Student: The target is a bacterial GIY-YIG domain-containing protein: MDKHYVYILKCKDNSLYTGWTTDIEKRLKAHNSGKGAKYTKSRKPVELVYKEEFDNKSDALRREAAIKSLTRKQKLALINKH

The starting antibody Fv, numbered sequentially along its heavy (HC) and light (LC) chains, is: VH: QVQLQQSGPRLVRPSQTLSLTCAISGDSISRTVNSWSWIRQSPSRGLEWLGRTYLQYRWLNDYAVSVKSRITVNPDTSRNQFTLQLNSVTPEDTALYYCARFYPLHDYFDIWGQGTLVTVSS VL: QSALTQPASVSGSPGQSITISCTGTSSEIGDNNIISWYQQHPDKAPKVLLYEVSKRPSGVSSRFSGSKSGNTASLTISGLQAEDQADYHCSSRVSFDYVVFGGGTKLTVL

Here is the predicted structure of the unmutated complex.
Amino acid sequence: MDKHYVYILKCKDNSLYTGWTTDIEKRLKAHNSGKGAKYTKSRKPVELVYKEEFDNKSDALRREAAIKSLTRKQKLALINKH
Amino acid sequence: QVQLQQSGPRLVRPSQTLSLTCAISGDSISRTVNSWSWIRQSPSRGLEWLGRTYLQYRWLNDYAVSVKSRITVNPDTSRNQFTLQLNSVTPEDTALYYCARFYPLHDYFDIWGQGTLVTVSS
Amino acid sequence: QSALTQPASVSGSPGQSITISCTGTSSEIGDNNIISWYQQHPDKAPKVLLYEVSKRPSGVSSRFSGSKSGNTASLTISGLQAEDQADYHCSSRVSFDYVVFGGGTKLTVL
């Protein structure tokens, strides 16, 4: 059974990118090679600063949406707490 | 209050392995946002970053080119600590060694250990 | 890799302003804003004063300011006080996997 991850990346410009994946290693390598997302392509290299694991896709996608709606200050609080 | 407490021998003979431990209190070594570094200081070189260990999708390491062939930094999650091993030491490795937490969101070392003066001498 | 270049020592009198320079390459300083400054008193570990060239962490006095021009970053200490007597180190996060420090500057308050 695949695990589902919601993650936050710190980009080169100090911006924060939220994403979802079933394979963090493959996804992080894709971001850093410029094949990940349009947002991160111009802001590489990126580094992982937060992750949460879920047993199902629906919970992960719901959480991803919730995190994307947070302000930068709220995202930083989440990252530092966890 | 986060604190880093260092331990290890202060005298090491040439060609032997320098080993130091950094114990973490008030924080978890497994917190993804932080990375855990070793830095040394000598009169001739000032502060010199040596390497780090940090948790991404798995535990990763980065090492300074100058020591890459001789250095290992390992996490010990069960004891909430990390170690430095520097092989094949010479008198040029004599220095005050620090462990430090790196906070990548602001890109600085925010918590430092107390320092351990290691002398490499016969 | 070479350390960033700092003057070995600087001195000043109480109440004056002093500036400590930190020079590197374009990849270390000129085109890189991930530059920090640390204060180190005798027998103590370094403590961060500035990050991202000029930003102050909470609790750091506004007497400490930073700037960058070309390949040189600068730390300025205004209203110099006896307690400012210490070593000062600059650093650059050259890449995600590498940090370089300056050689350090000893500040003497006369």

Tutor: All structures and binding effects here are computational predictions, not experimental measurements.

Student: What does the first trial, HC Q56W + LC R93Q, do?

Tutor: It is predicted to destabilize the complex greatly. HC Q56 hydrogen-bonds to the backbone of target L48, and LC R93 forms a salt bridge with target E47. Added bulk or lost charge could be responsible, but the variant has no reliable pose, and the edits come together.

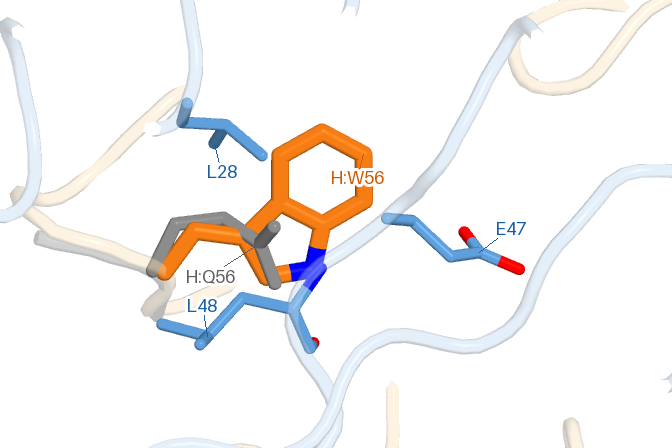
HC Q56W is laid onto the earlier pose near target L28, E47 and L48, with the old side chain gray, the new orange and target residues blue. The close-ups each come from a single predicted structure, whose polar contacts are dashed; only those that persist from model to model count as bonds in the text.

Student: And LC F96Y?

Tutor: That is a predicted loss. The phenylalanine rests against target P45, V46 and E47. An added hydroxyl may be awkward to bury there, though the tyrosine's placement is uncertain.

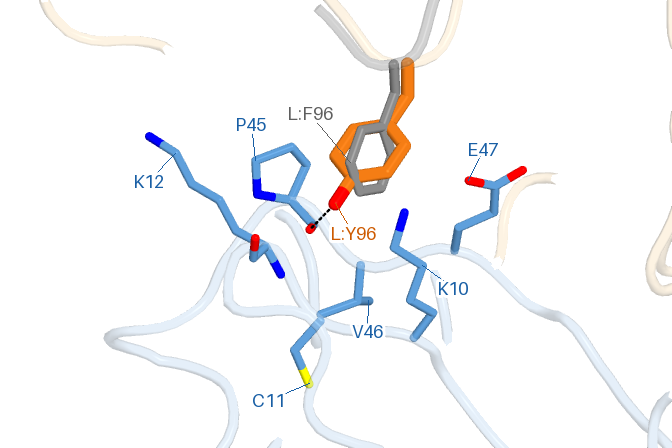
LC F96Y is shown with target P45, V46 and E47.

Student: How does HC Y103N fare?

Tutor: It is expected to hurt. The tyrosine both lies against target N80 and hydrogen-bonds to it. The new contacts are unclear, but asparagine is probably too short to do both jobs.

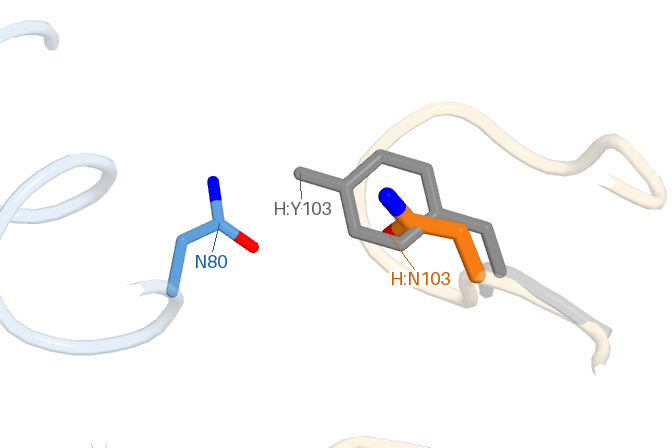
HC Y103N appears beside target N80.

Student: What about HC Q56R?

Tutor: It is far less likely to bind, by the model, and yields no dependable pose. So changing this position alone can be costly. Glutamine's neutral amide seems to fit against target L48 in a way the longer, charged arginine cannot.

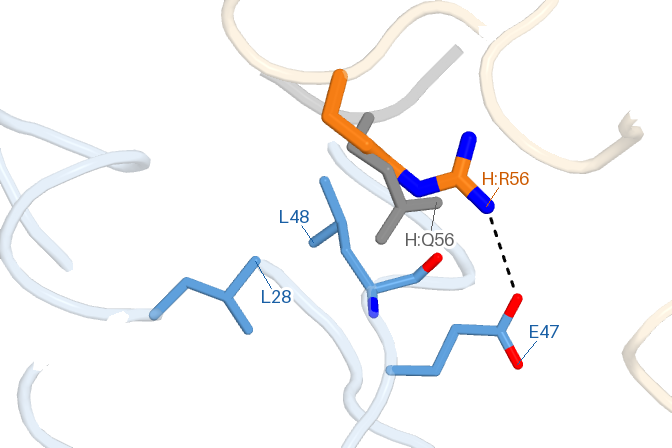
HC Q56R is shown near target L28, E47 and L48.

Student: What happens with HC Y57S?

Tutor: The predicted loss is large. The tyrosine covers I24 and E25 on a target helix. Serine cannot be placed with confidence, but presumably leaves much of that surface bare.

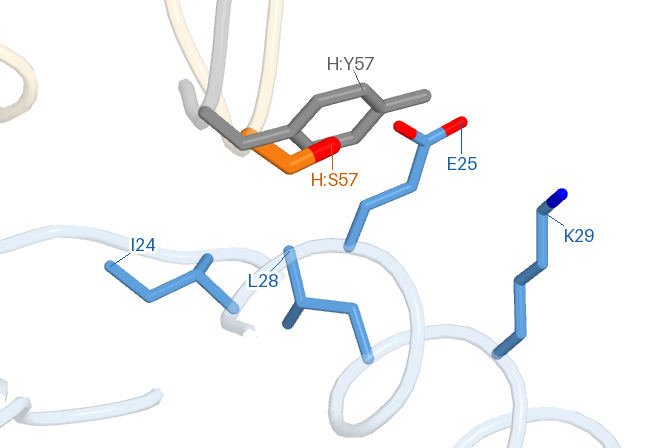
HC Y57S is drawn with target I24, E25 and L28.

Student: And HC Y57F + HC Y103N?

Tutor: The pair is far inferior by the score, with no trustworthy pose. It removes the hydroxyl from the ring beside target I24 and E25, along with the tyrosine that meets target N80. HC Y103N alone costs less, suggesting that the HC Y57 hydroxyl matters too.

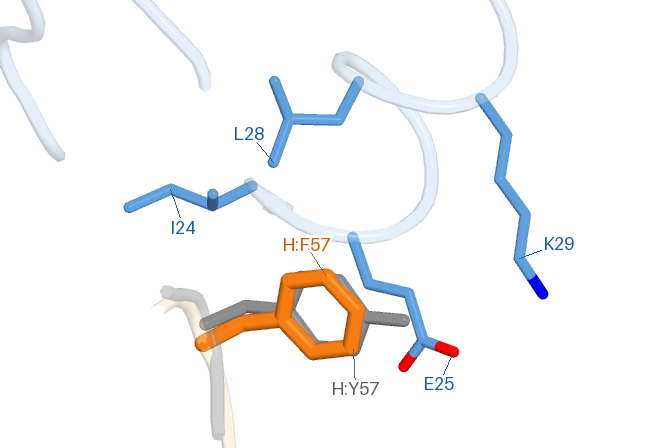
HC Y57F appears with target I24, E25 and L28.

Student: What does HC Y57D do?

Tutor: It is expected to hurt badly. The geometry is unresolved, but aspartate gives up the ring's packing and could bring a negative charge close to target E25.

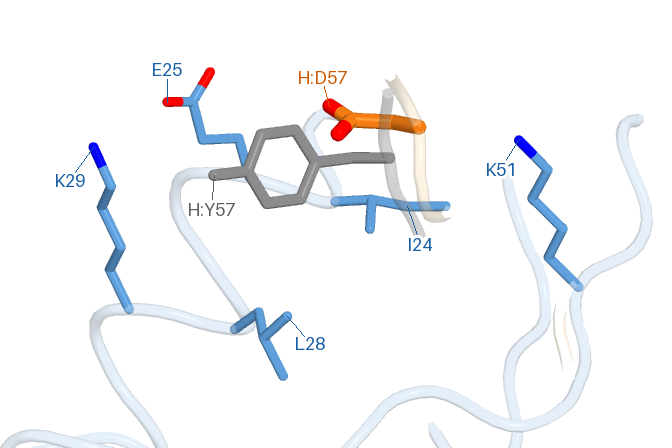
HC Y57D is overlaid on the earlier pose near target I24, E25 and K51.

Student: How about HC D107L?

Tutor: It is predicted to destabilize the complex strongly. The aspartate forms a salt bridge with target K10, despite sitting near the like-charged target E47. Leucine's contacts are uncertain, but losing the attraction apparently outweighs relieving the repulsion.

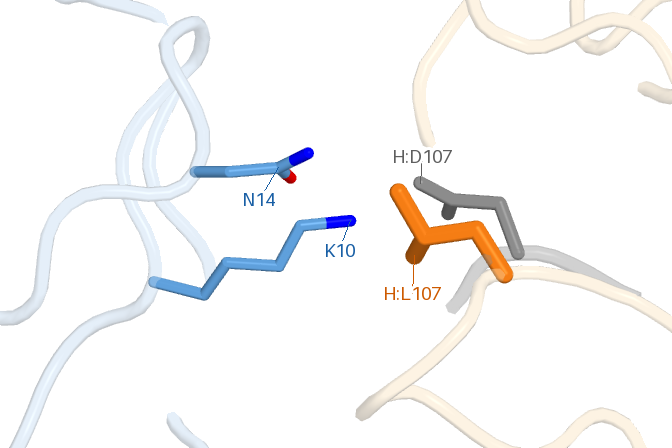
HC D107L is overlaid on the earlier pose beside target K10 and N14.

Student: And HC L105I?

Tutor: That is a large predicted gain, and it replaces the start as the current lead. Leucine touches target K10, L76 and I79. Isoleucine stays against target L76, while its backbone makes a hydrogen bond to target N14. Branching nearer the backbone may shape the CDR-H3 loop for that bond while keeping the side chain hydrophobic.

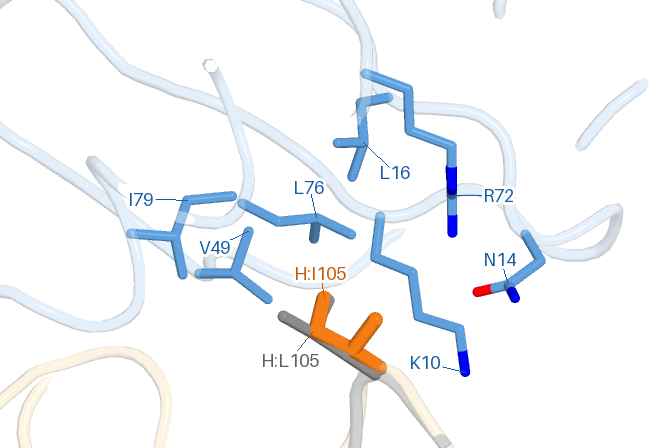
HC L105I is shown among target K10, N14, L76 and I79.

Student: On that background, what does HC R31D + LC R93H do?

Tutor: The variant is much less likely to bind, by the model. HC R31 hydrogen-bonds to the backbone of target N80 and K81, at a helix end where aspartate is probably unwelcome. Histidine, mostly neutral, would likely lose LC R93's salt bridge to target E47. With no settled pose and two edits, the cause stays open.

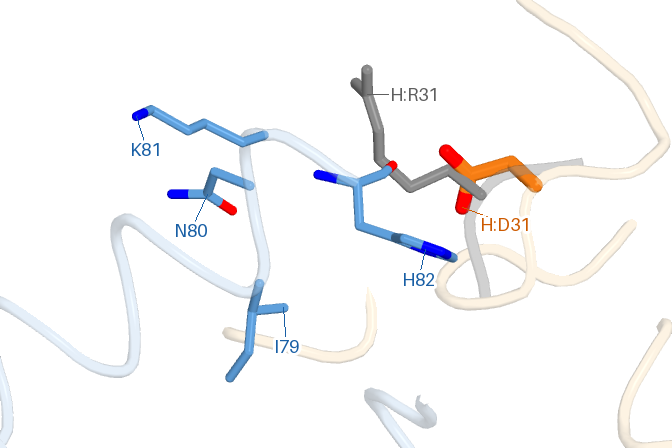
HC R31D appears near target N80, K81 and H82.

Student: What about HC V33W?

Tutor: It is far inferior by the score. Tryptophan keeps valine's contacts with target V49 and I79 and reaches target H82. Nearby, HC R31 gains a bond to the backbone of target H82, and target V49 gains contact with HC I105 but loses HC T32. These contacts do not explain so large a drop, though crowding is possible.

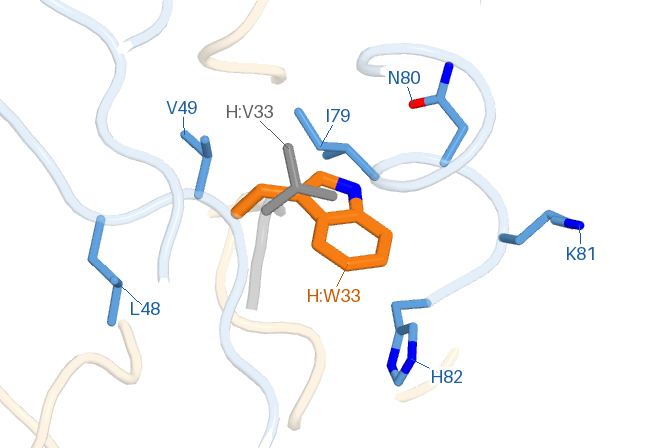
HC V33W is drawn with target V49, I79 and H82.

Student: How does HC R31K + LC E52N fare?

Tutor: The pair is predicted to stabilize the complex, and both edits join the current lead. Lysine keeps the bond to target N80's backbone and the contact with target H82, but drops the bond to target K81. LC N52 loses glutamate's hydrogen bond to target N14, while HC T32 gains contact with target Y50. The contacts offer no clear explanation, and neither edit can be credited alone.

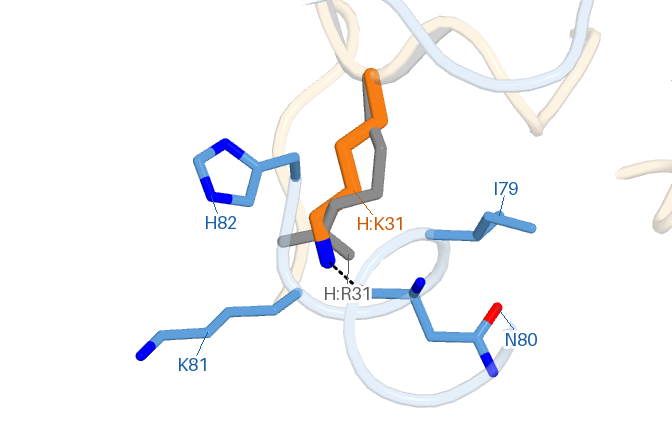
HC R31K is shown beside target N80, K81 and H82.

Student: And HC Q56F?

Tutor: It is expected to hurt greatly, and its pose is unreliable. A phenyl ring cannot supply glutamine's hydrogen bond to the backbone of target L48. Like tryptophan and arginine, it may also be too big.

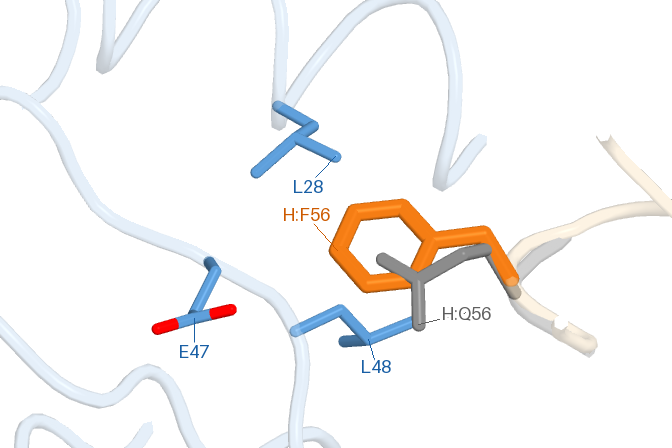
HC Q56F is laid onto the earlier pose near target L28, E47 and L48.

Student: What comes of HC P104D?

Tutor: A large predicted loss. The backbone bond to target K10 survives, but aspartate presses a negative charge against target E47. HC I105 loses its bond to target N14, HC V33 its backbone bond to target V49, and HC T32 its contact with target Y50. Repulsion and a floppier loop are both plausible causes.

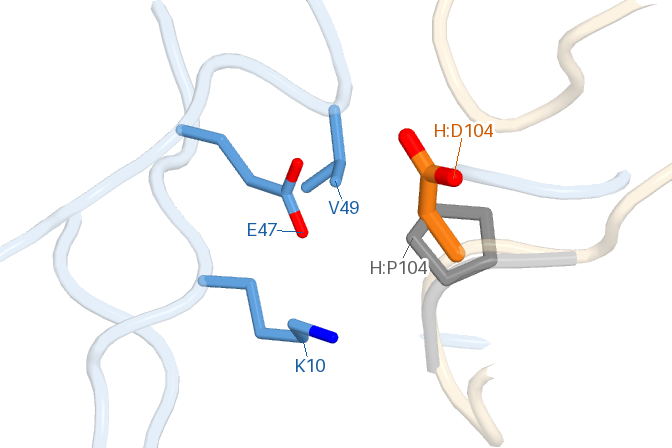
HC P104D appears with target K10, E47 and V49.

Student: What does HC T32G do?

Tutor: It is predicted to destabilize the complex severely. In the current lead, threonine lies along target strand residues L48, V49 and Y50 and hydrogen-bonds to target K51. Glycine makes only a backbone bond to target H82. HC I105 picks up target V49, but hydrogen bonds to target N14, V49 and N80 disappear. A side chain here probably helps seat the wider interface.

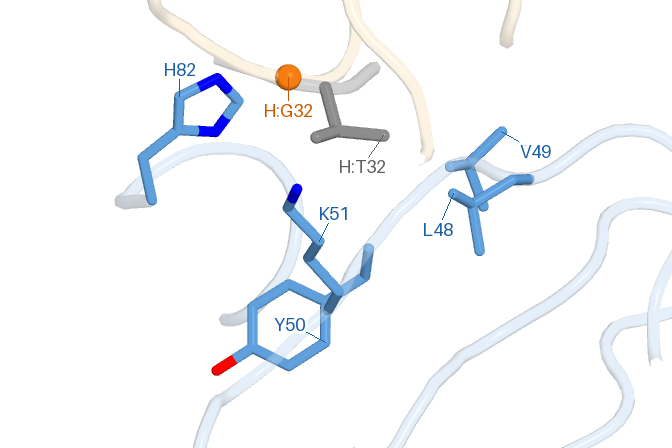
HC T32G is drawn with target L48, V49, Y50, K51 and H82.

Student: And HC T32V?

Tutor: It is superior by the score and becomes the current lead. Valine fits against target L48 through K51, although the threonine's bond to target K51 and HC V33's backbone bond to target V49 are gone. Valine has nearly threonine's shape, so filling this space seems to matter more than those bonds.

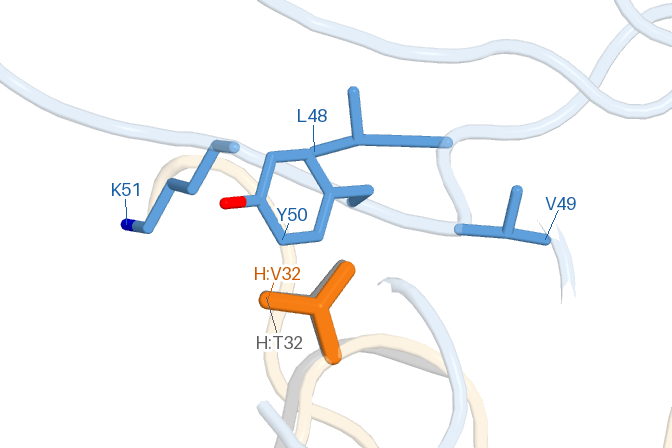
HC T32V is shown against target L48, V49, Y50 and K51.

Student: Which design is best overall?

Tutor: The one carrying HC R31K + HC T32V + HC L105I + LC E52N, a large predicted gain over the start: VH: QVQLQQSGPRLVRPSQTLSLTCAISGDSISKVVNSWSWIRQSPSRGLEWLGRTYLQYRWLNDYAVSVKSRITVNPDTSRNQFTLQLNSVTPEDTALYYCARFYPIHDYFDIWGQGTLVTVSS VL: QSALTQPASVSGSPGQSITISCTGTSSEIGDNNIISWYQQHPDKAPKVLLYNVSKRPSGVSSRFSGSKSGNTASLTISGLQAEDQADYHCSSRVSFDYVVFGGGTKLTVL

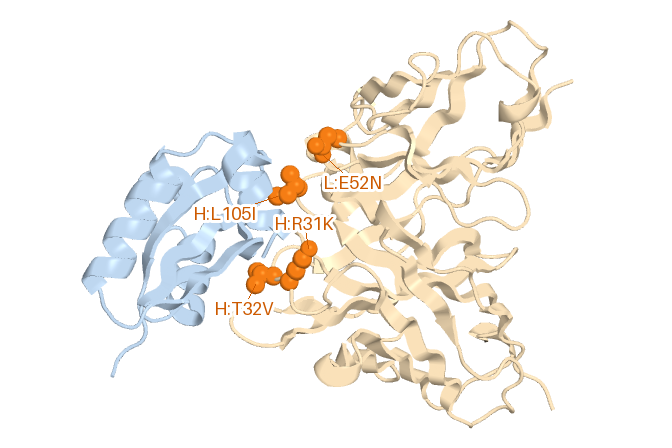
The final complex shows the target in pale blue and the binder in pale orange, with side chains that differ from the start as orange spheres.

Student: What does this target want from a binder?

Tutor: The predictions favor compact, branched hydrophobic residues at HC V32 and V33, along the target strand around V49, and at HC I105, against target L76. They favor HC Q56 for bonding to target L48's backbone, and aromatic rings at HC Y57, HC Y103 and LC F96. HC D107 pairs with target K10, while positive residues at HC 31 and LC 93 meet target N80's backbone and E47, though neither of those two positions is varied alone.

They disfavor extra bulk at HC 33 or 56, glycine at HC 32, small replacements for the HC tyrosines, a hydroxyl on LC F96, and new negative charges beside target E25 or E47.